Biochemist: The target is the bacterial toxin RelE: MRVEYDPDFLKQLKKLDVRIRNRFKKVIIIFSKDPNNSVLNNHKLKDEWVGYRSIDVTNDYRAIYEEVKVGNETFAYFSAFGTHEELYSSIN
The starting binder is an antibody Fv, heavy chain then light: VH: EVQLVESGGGLVQPDGSLRLSCAVSGYSLKSPVRYNWIRQAPGKGLEWVASVNFLGSTTYNPSVKGRITISRDDSKNTFYLQMNSLRAEDTAVYYCARGSRELPPSILAVWGQGTLVTVSS VL: DIQLTQSPSSLSASVGDRVTITCRASQSLSQLVLDRLNWYQQKPGKAPKLLIYAASTLHSGVPSRFSGSGSGTDFTLTISSLQPEDFATYYCQQGYDPLFTFGQGTKVEIK

Folding the sequences together gives this model.
């Protein structure tokens, strides 16, 4: 799975502790090889977030993406990064 | 389909204040979407003013920082531009804009019709 | 801030002409694979309309006479056969940095 990052996603990631950023680097390698790997807990979001998916980065942190088409190619476009609590107040 | 409708423009005195609204229909502000204000002075080009994302994080053009505040109200599906200490150079048509579904969010695919702000001497 | 410089600032051309507009960025706009450069058309009294995103991808409903090319810092919008309805001002915009910026615009006049 090819990946791209939103500017806001990168801005949020840069603000985080290096431990979380390093964990994301590991998670994105797993995702790129197999987005269905069970360690990711990759699942569809509901309600106003229909069309977005979540993957686990830590016990608490999630990365939110959607599949976007650019020409004939599909990318996993990462738009948001946050704790389960931050994202739950906006998701489900 | 997403629609954006600006309101709140009008004539205002220098050093005055004005609040612009952008009503969003066809989708929720809670999705991971960035909402933007762009302005255009008469006969001039486009200038990005401010953005707010779904977590409430804001970004401002340095030229307006400290005088202008962007905010959102998810219960009304509306976001705002509060403009203080207005100057003649703030005279412009103000547009709200966002991305579209299935396109990268940093692309301004959906625009409102614009609302005119005139700061008269 | 990322500066975008368009060239020319204005041009006049006849119906059927090939028109080329350039946009130069003060730094690379590539994130991984995608170039974060978009093109908009604005007609007088109207809101801007998206034409091209990611440097070369034509937005749905935009005529095929419009095309985009370039990468990194140098980008081009081409109209292969200018039509009367293409009288407008064209803007490039970068979405690489959260501080979005536009080029100064290129006004296209039909002779």
């Amino acid at each position: 799975m090819r990946v791209e990052y939103d500017p806001d996603f990168l801005k949020q990631l840069k603000k985080l502790d290096v431990r979380i950023r390093n964990r994301f680097k590991k998670v994105i390698i797993i995702f790129s090889k197999d987005p269905n790997n069970s360690v990711l807990n990759n699942h569809k979001l509901k309600d106003e977030w229909v069309g977005y998916r979540s993957i686990d980065v830590t016990n608490d942190y999630r990365a939110i993406y959607e599949e976007v088409k650019v020409g004939n190619e599909t990318f996993a476009y990462f738009s948001a990064f946050g704790t389960h609590e931050e994202l739950y107040s906006s998701i489900n | 389909e997403v629609q954006l409708v600006e309101s709140g423009g009008g004539l205002v005195q220098p050093d005055g204040s004005l609040r612009l609204s952008c009503a969003v229909s066809g989708y929720s502000l809670k999705s991971p979407v960035r909402y933007n204000w762009i302005r255009q002075a008469p006969g001039k080009g486009l200038e990005w003013v401010a953005s707010v994302n779904f977590l409430g994080s804001t970004t401002y053009n340095p030229s307006v920082k400290g005088r202008i505040t962007i905010s959102r109200d998810d219960s009304k599906n509306t976001f705002y531009l509060q403009m203080n200490s207005l100057r003649a150079e703030d005279t412009a048509v103000y547009y709200c804009a966002r991305g579209s579904r299935e396109l990268p969010p940093s692309i301004l695919a959906v625009w409102g019709q614009g609302t005119l702000v005139t700061v008269s001497s | 801030d990322i500066q975008l410089t368009q060239s020319p600032s204005s041009l006049s051309a006849s119906v059927g002409d090939r028109v080329t507009i350039t946009c130069r960025a003060s730094q690379s706009l590539s994130q991984l694979v995608l170039d974060r450069l978009n093109w908009y058309q604005q007609k007088p009294g109207k809101a801007p309309k998206l034409l091209i995103y990611a440097a070369s991808t034509l937005h749905s409903g935009v005529p095929s006479r419009f095309s985009g090319s370039g990468s990194g810092t140098d980008f081009t919008l081409t109209i292969s056969s200018l039509q009367p309805e293409d009288f407008a001002t064209y803007y490039c915009q970068q979405g690489y940095d959260p501080l979005f910026t536009f080029g100064q615009g290129t006004k296209v006049e039909i002779k």
Where does it sit? I'll mark binder residues HC or LC, numbered straight along each chain; unmarked residues are the target's.

Structural biologist: The heavy chain covers W49, Y52, A80 and L87, with D8, K11 and K15 alongside. The light chain lines up along R2 to Y5, near F75. Nothing here has been measured in a lab: the structures are modelled, and each effect is called from how a structure prediction model scores the interface.

Biochemist: First mutant: HC S31→N and HC R34→L in CDR-H1, with HC P104→H in CDR-H3. HC S31 only grazes E48 and W49, HC R34 forms a salt bridge with D8, and HC P104 packs against V68 and Y77. Would binding suffer?

Structural biologist: Yes, it is predicted to suffer badly. The model no longer places any of the three new residues reliably, so there are no contacts to read. Leucine can't pair with the acid D8, which may be part of it, but the edits came together. The start stays the running best.

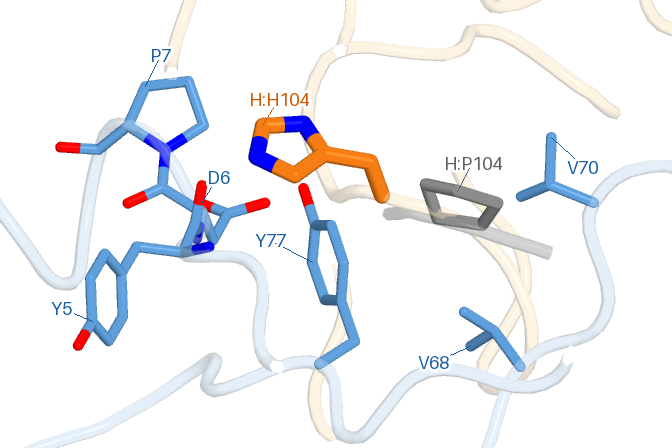
HC P104→H, the variant laid onto the earlier pose, near Y5, D6, P7, V68, V70 and Y77; old side chain gray, new one orange, target residues blue. Here and below, any dashes link polar atoms that lie close in one sampled model; the discussion ignores those that don't recur across predictions.

Biochemist: Next, a single edit in CDR-L3, LC P98→T. The proline packs on P7. My colleague thinks this mutant binds more poorly than the running best. Is that true?

Structural biologist: No, it is predicted to bind more strongly, and LC T98 is carried forward. The threonine keeps P7 and adds D8, while HC F54 lets go of S90. A small polar side chain probably suits the edge of a charged patch.

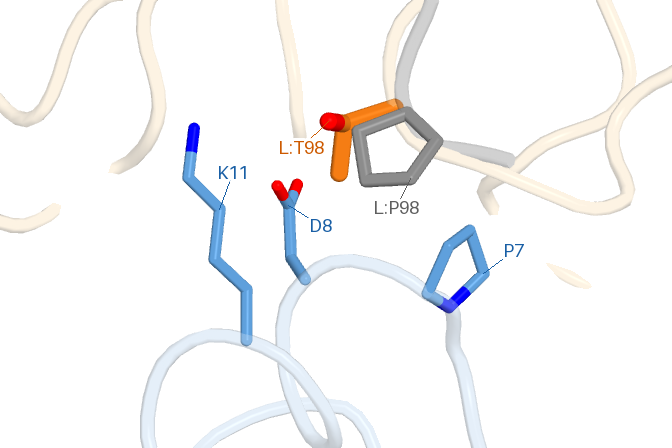
LC P98→T, with P7, D8 and K11.

Biochemist: Now HC R34→K alone, in CDR-H1. In the running best that arginine just brushes D8. Does the edit improve binding, or is it a liability?

Structural biologist: Neither; the prediction is neutral, and the arginine stays. The lysine packs on D8 and forms a salt bridge with it, and HC S31 now packs on E48. Both side chains are positive, which probably explains why they are interchangeable beside an acid.

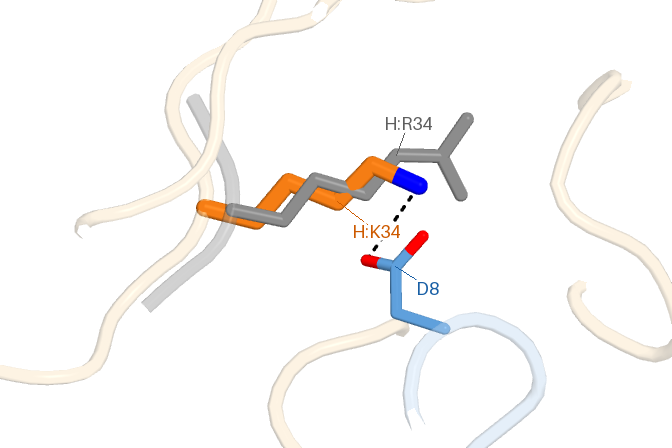
HC R34→K, with D8.

Biochemist: HC E102→V, again alone, in CDR-H3. The glutamate lightly touches E66, V68 and K69. Which direction does binding move?

Structural biologist: Downward, by prediction, so the glutamate stays. The valine still grazes V68 and K69 but loses E66, and HC F54 comes off L87. An apolar side chain is probably a poor match for a spot between charged residues.

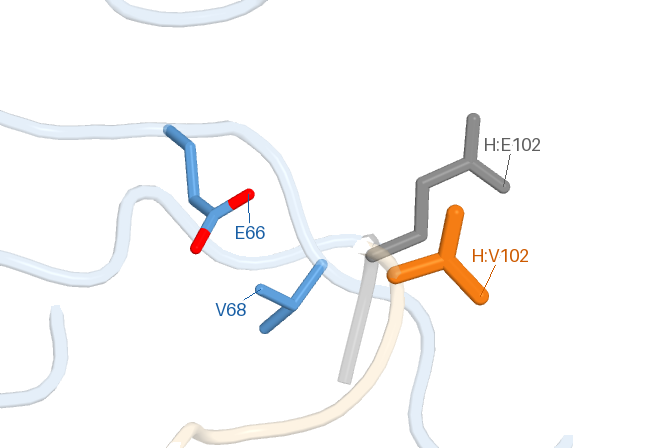
HC E102→V, with E66 and V68.

Biochemist: Three edits: HC S28→A and HC S31→L in CDR-H1, and LC Y96→Q in CDR-L3. HC S28 packs on E48, HC S31 skims E48 and Y52, and LC Y96 skims P7. Is this mutant likely to gain or lose affinity?

Structural biologist: Likely to lose it, according to the model, so none is kept. HC L31 does pack on E48 and W49, but HC A28 has only a loose touch on E48, and HC F54 loses L87. LC Q96 is as marginal as the tyrosine was. The contacts don't show which edit costs most.

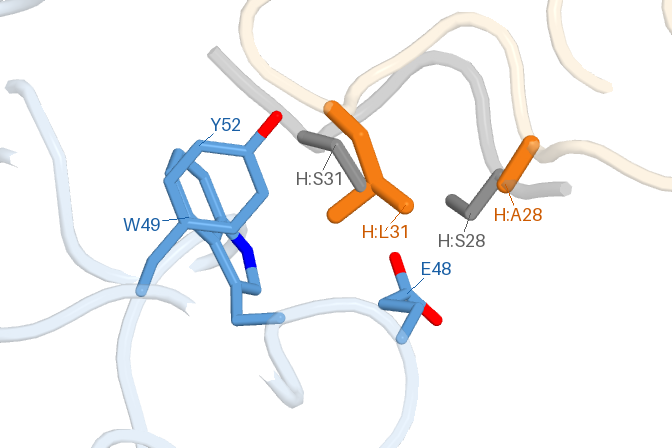
HC S31→L and HC S28→A, with E48, W49 and Y52.

Biochemist: HC S31→V, HC P105→S in CDR-H3 and LC L34→T in CDR-L1. HC S31 grazes E48 and Y52, and HC P105 packs on Y77. LC L34 packs on E4, V70 and F75, with a backbone H-bond to E4. Would this compromise the binder's hold?

Structural biologist: Unlikely; the predicted hold stays about the same, and the running best is unchanged. HC V31 packs on E48 and Y52. HC S105 swaps Y77 for an H-bond to D6, a sensible exchange for a hydroxyl near an acid. LC T34 loses V70 but gains a side-chain H-bond to E4.

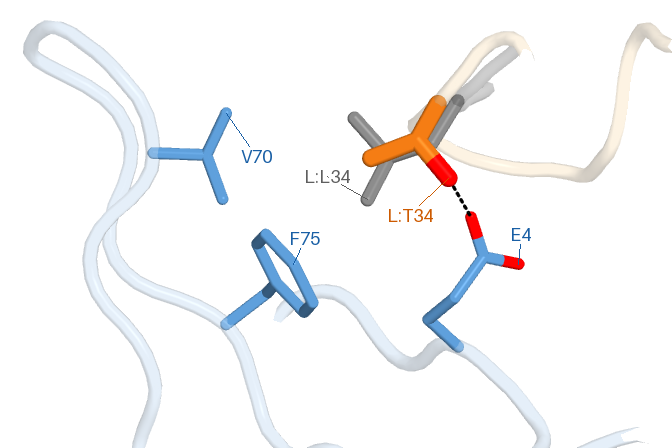
LC L34→T, with E4, V70 and F75.

Biochemist: HC S28→D, HC R101→K in CDR-H3 and LC V33→I in CDR-L1. HC S28 packs on E48, HC R101 H-bonds to the backbone of V50, and LC V33 packs on R2 and F75 with a backbone H-bond to E4. Would binding suffer?

Structural biologist: Yes, and the predicted drop is large; all three are dropped. Yet HC K101 and LC I33 keep the listed contacts. HC D28 only brushes E48, and two acids facing each other may repel. That hardly accounts for the whole fall.

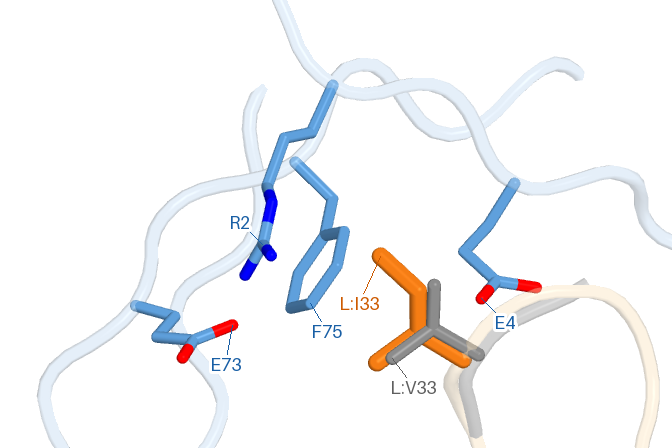
LC V33→I, with R2, E4, E73 and F75.

Biochemist: HC P32→I in CDR-H1, HC E102→S, and LC R36→Y in CDR-L1. HC P32 packs on W49 and Y52, and HC E102 touches E66, V68 and K69 lightly. LC R36 has a salt bridge with E4 and H-bonds to Y77 and the backbone of Y5. My colleague expects weaker binding than the running best. Agreed?

Structural biologist: No, the model predicts stronger binding, and all three edits are carried forward. HC I32 keeps W49 and Y52, adds I64 and S79, and makes a backbone H-bond to Y52. LC Y36 gives up the salt bridge but still packs on and H-bonds to E4. HC S102 remains a light touch. The isoleucine's added apolar contact probably helps, though the three can't be separated.

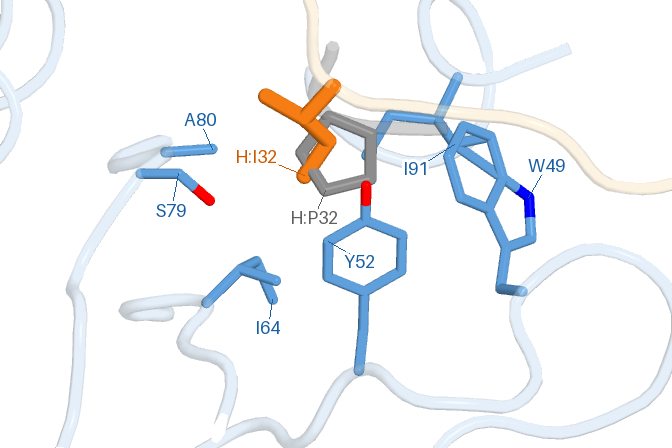
HC P32→I, with W49, Y52, I64, S79, A80 and I91.

Biochemist: HC S31→L, LC V33→L and LC Y53→L, the last in the light-chain framework. HC S31 skims W49 and Y52. LC V33 packs on R2, E4, E73 and F75, with its backbone H-bond to E4, and LC Y53 packs on V70. Improvement or liability?

Structural biologist: Neither; it is predicted to be neutral, so nothing changes. LC L33 keeps everything but E73, probably because one apolar side chain replaces another. HC L31 and LC L53 make only glancing contact, and HC N53 leaves D8.

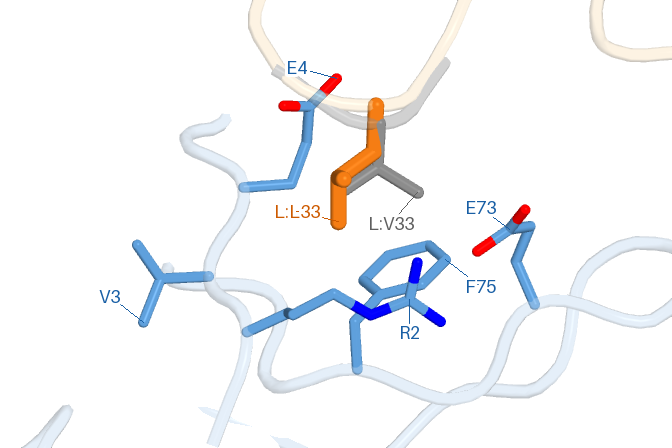
LC V33→L, with R2, V3, E4, E73 and F75.

Biochemist: HC R34→K and HC P105→S return, now with LC L32→N in CDR-L1. HC R34 has its salt bridge with D8, and HC P105 packs on D6 and Y77. LC L32 packs on V3 and Y5, with a backbone H-bond to E4. Which way does binding move?

Structural biologist: Upward, by prediction, and all three are carried forward. HC K34 keeps the salt bridge, and HC S105 H-bonds to D6 through both side chain and backbone. LC N32 makes backbone H-bonds to R2 and E4, and its side chain H-bonds to the backbone of V3. Polar groups probably suit this exposed strand edge, but the gain belongs to the set.

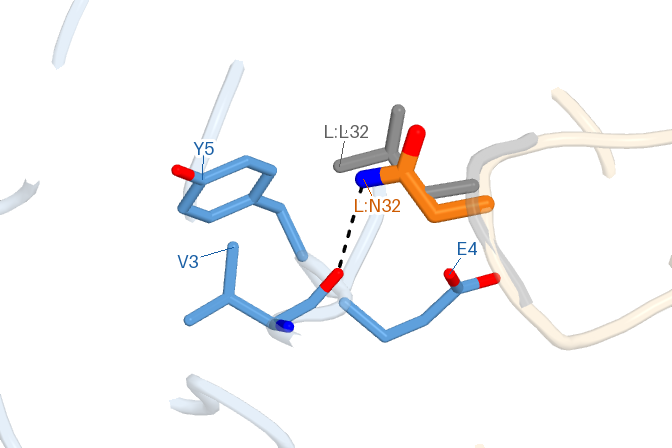
LC L32→N, with V3, E4 and Y5.

Biochemist: HC S57→D in CDR-H2, HC R101→Y and LC L34→Y. HC S57 H-bonds to K15. HC R101 packs on Y52 and H-bonds to the backbones of E48 and V50. LC L34 packs on E4, F75 and Y77, with a backbone H-bond to E4. Gain or lose affinity?

Structural biologist: Likely to lose a great deal, the model says, so the running best stands. HC Y101 has no steady contact with the target, HC D57 merely grazes Q12, and LC Y34 packs on E4, V70 and F75 without the backbone H-bond. Losing the arginine's H-bonds is a plausible cause, but not an isolated one.

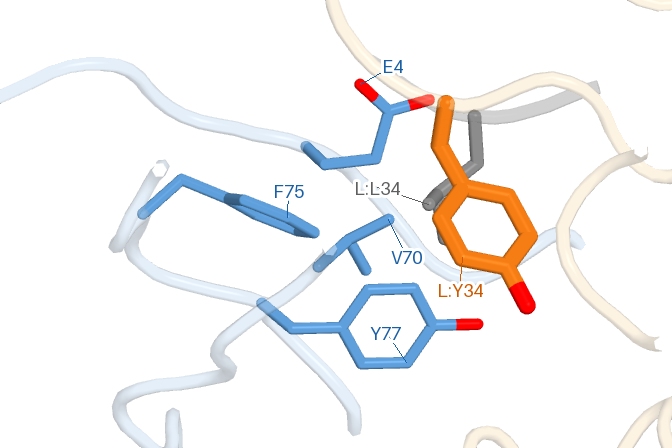
LC L34→Y, with E4, V70, F75 and Y77.

Biochemist: HC I32→M, HC L55→W in CDR-H2 and HC S102→R. HC I32 packs on W49 and Y52, and HC L55 on L87. HC S102 H-bonds to E66 and, through its backbone, to Y52. Would this compromise the hold?

Structural biologist: Yes, it is predicted to weaken, and none is kept. HC M32 holds the same two residues, HC W55 adds A80, and HC R102 forms a salt bridge with E66. But that position's backbone H-bond to Y52 is gone, and HC R101 no longer packs there. The new contacts evidently don't make up for something, and the bundle hides what.

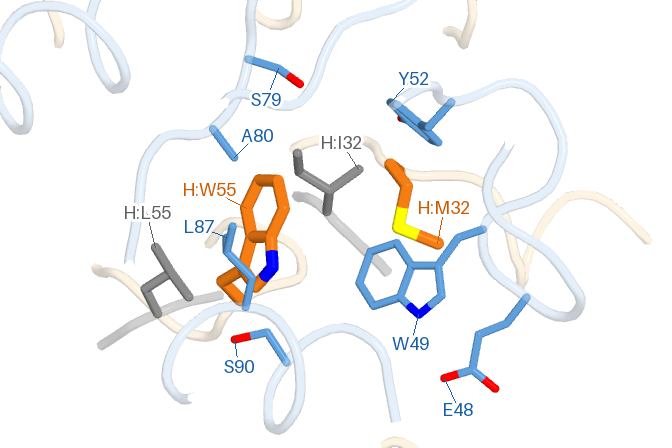
HC L55→W and HC I32→M, with E48, W49, Y52, S79, A80, L87 and S90.

Biochemist: HC S102→N, plus LC G95→M and LC D97→L in CDR-L3. HC S102 has those H-bonds to E66 and Y52; the two light-chain residues barely reach P7. Would binding suffer?

Structural biologist: Yes, a plain predicted loss, so the serine stays. HC N102 only grazes E66, and both H-bonds disappear. HC F54 also leaves W49, despite new contacts from HC L29 and HC K30. The light-chain pair still barely reaches P7. The lost H-bonds may matter most.

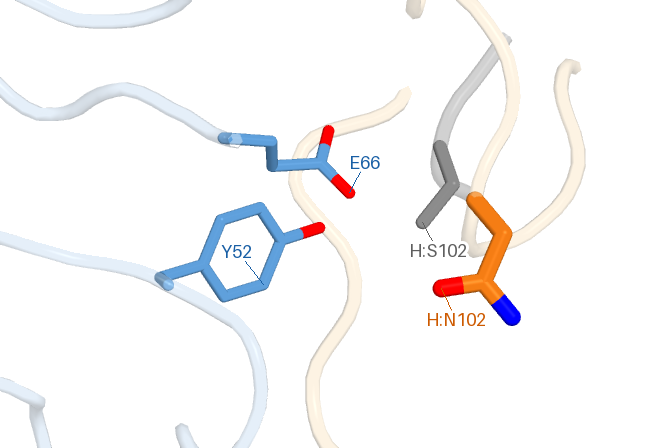
HC S102→N, with Y52 and E66.

Biochemist: HC S102→V, LC L34→D and LC D97→S. The serine's H-bonds to E66 and Y52 are at stake again, as is LC L34's packing on E4, F75 and Y77. LC D97 barely touches P7. My colleague says this binds more poorly than the running best. Your opinion?

Structural biologist: Your colleague is right, by a wide predicted margin; nothing is kept. HC V102 has no steady contact. LC D34 keeps its backbone H-bond to E4 but sits near that residue with the same negative charge, a likely penalty. LC S97 is as peripheral as before.

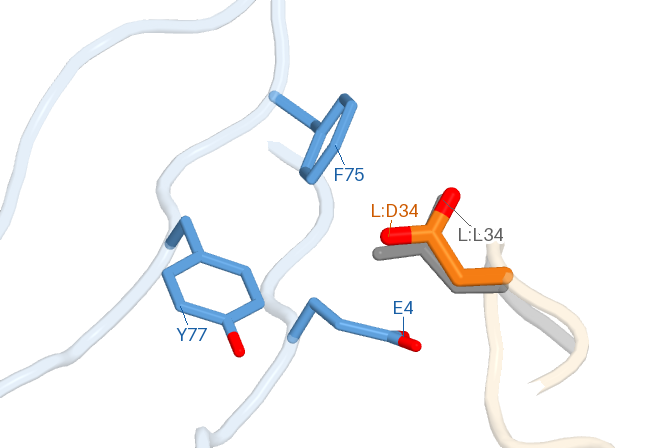
LC L34→D, with E4, F75 and Y77.

Biochemist: HC I32→R, HC S57→D and LC V33→Q. HC I32 packs on W49 and Y52, HC S57 H-bonds to K15, and LC V33 packs on R2 and F75 with a backbone H-bond to E4. Improvement or liability?

Structural biologist: A liability, the model predicts, so all three are dropped. The whole pose shifts. HC R32 keeps Y52 but not W49, HC D57 H-bonds to Q12 instead of K15, and LC Q33 loses R2. A charged side chain probably fits poorly where isoleucine met two aromatics.

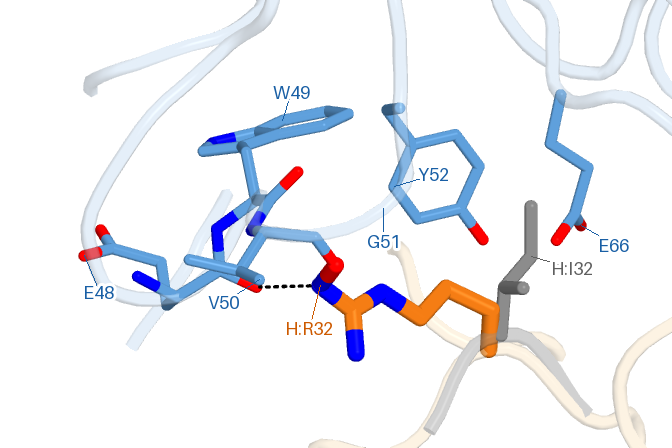
HC I32→R, the old binder laid onto the new pose, with E48, W49, V50, G51, Y52 and E66.

Biochemist: HC K34→H, alone. The lysine has its salt bridge with D8. Which direction?

Structural biologist: Nowhere; predicted binding stays flat, and the lysine remains. The histidine packs on D8 without a salt bridge, while HC N53 gains an H-bond to D8. That may offset the loss, along with LC Y36's new H-bond to the backbone of Y5.

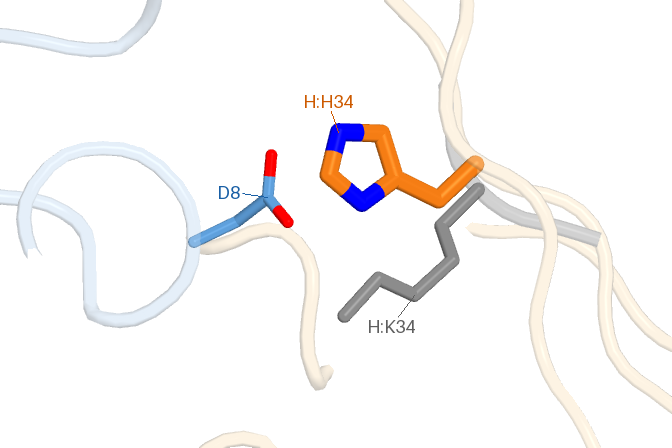
HC K34→H, with D8.

Biochemist: HC P104→V, LC L34→F and LC T98→V. HC P104 packs on Y77, LC L34 on E4, F75 and Y77 with its backbone H-bond to E4, and LC T98 on P7 and K11. Gain or lose affinity?

Structural biologist: Likely to lose, by prediction, and none is kept. LC F34 retains its contacts and LC V98 adds D8, but HC V104 only brushes D6 and Y77, and LC V33 leaves R2. The contacts don't single out a cause.

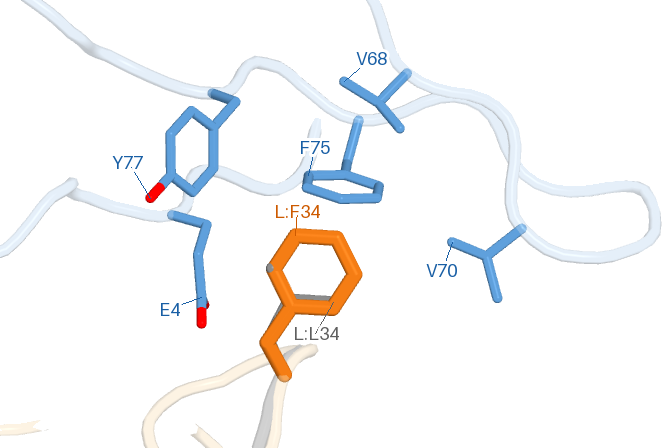
LC L34→F, with E4, V68, V70, F75 and Y77.

Biochemist: So which design finishes best?

Structural biologist: The one carrying HC I32, K34, S102 and S105 with LC N32, Y36 and T98. It is predicted to be far better than the start, though whether it really binds is unknown.
The final sequences: VH: EVQLVESGGGLVQPDGSLRLSCAVSGYSLKSIVKYNWIRQAPGKGLEWVASVNFLGSTTYNPSVKGRITISRDDSKNTFYLQMNSLRAEDTAVYYCARGSRSLPSSILAVWGQGTLVTVSS VL: DIQLTQSPSSLSASVGDRVTITCRASQSLSQNVLDYLNWYQQKPGKAPKLLIYAASTLHSGVPSRFSGSGSGTDFTLTISSLQPEDFATYYCQQGYDTLFTFGQGTKVEIK

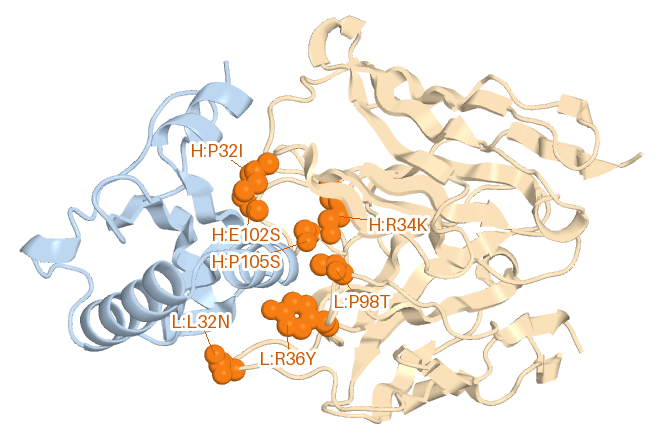
The whole final complex, target pale blue and binder pale orange, with side chains that differ from the start as orange spheres.

Biochemist: What does this target want from a binder?

Structural biologist: The predictions favor an apolar heavy-chain center: HC I32 on W49 and Y52, HC F54 on W49, A80 and S90, and HC L55 on L87. Arginine at HC 32 came with a loss, but so did methionine, each in a mixed set. Beside D8, HC 34 wants a side chain that can be positive: arginine, lysine and histidine come out level, while leucine appeared only in a failing trio.

Near E66, HC 102 favors a small polar serine; valine fails alone and in company, and even arginine's salt bridge came with a loss. Keep HC R101 for the backbones of E48 and V50, HC S105 for D6, and HC S57 for K15, since aspartate at HC 57 sat in two losing sets.

Along R2 to Y5, the light chain wants H-bonds from LC N32 and LC Y36, with apolar LC V33 and LC L34 between them. Avoid an acid at LC 34, next to E4. At LC 98, threonine over proline is a clean predicted gain. Most other lessons come from edits made together, so hold them more loosely.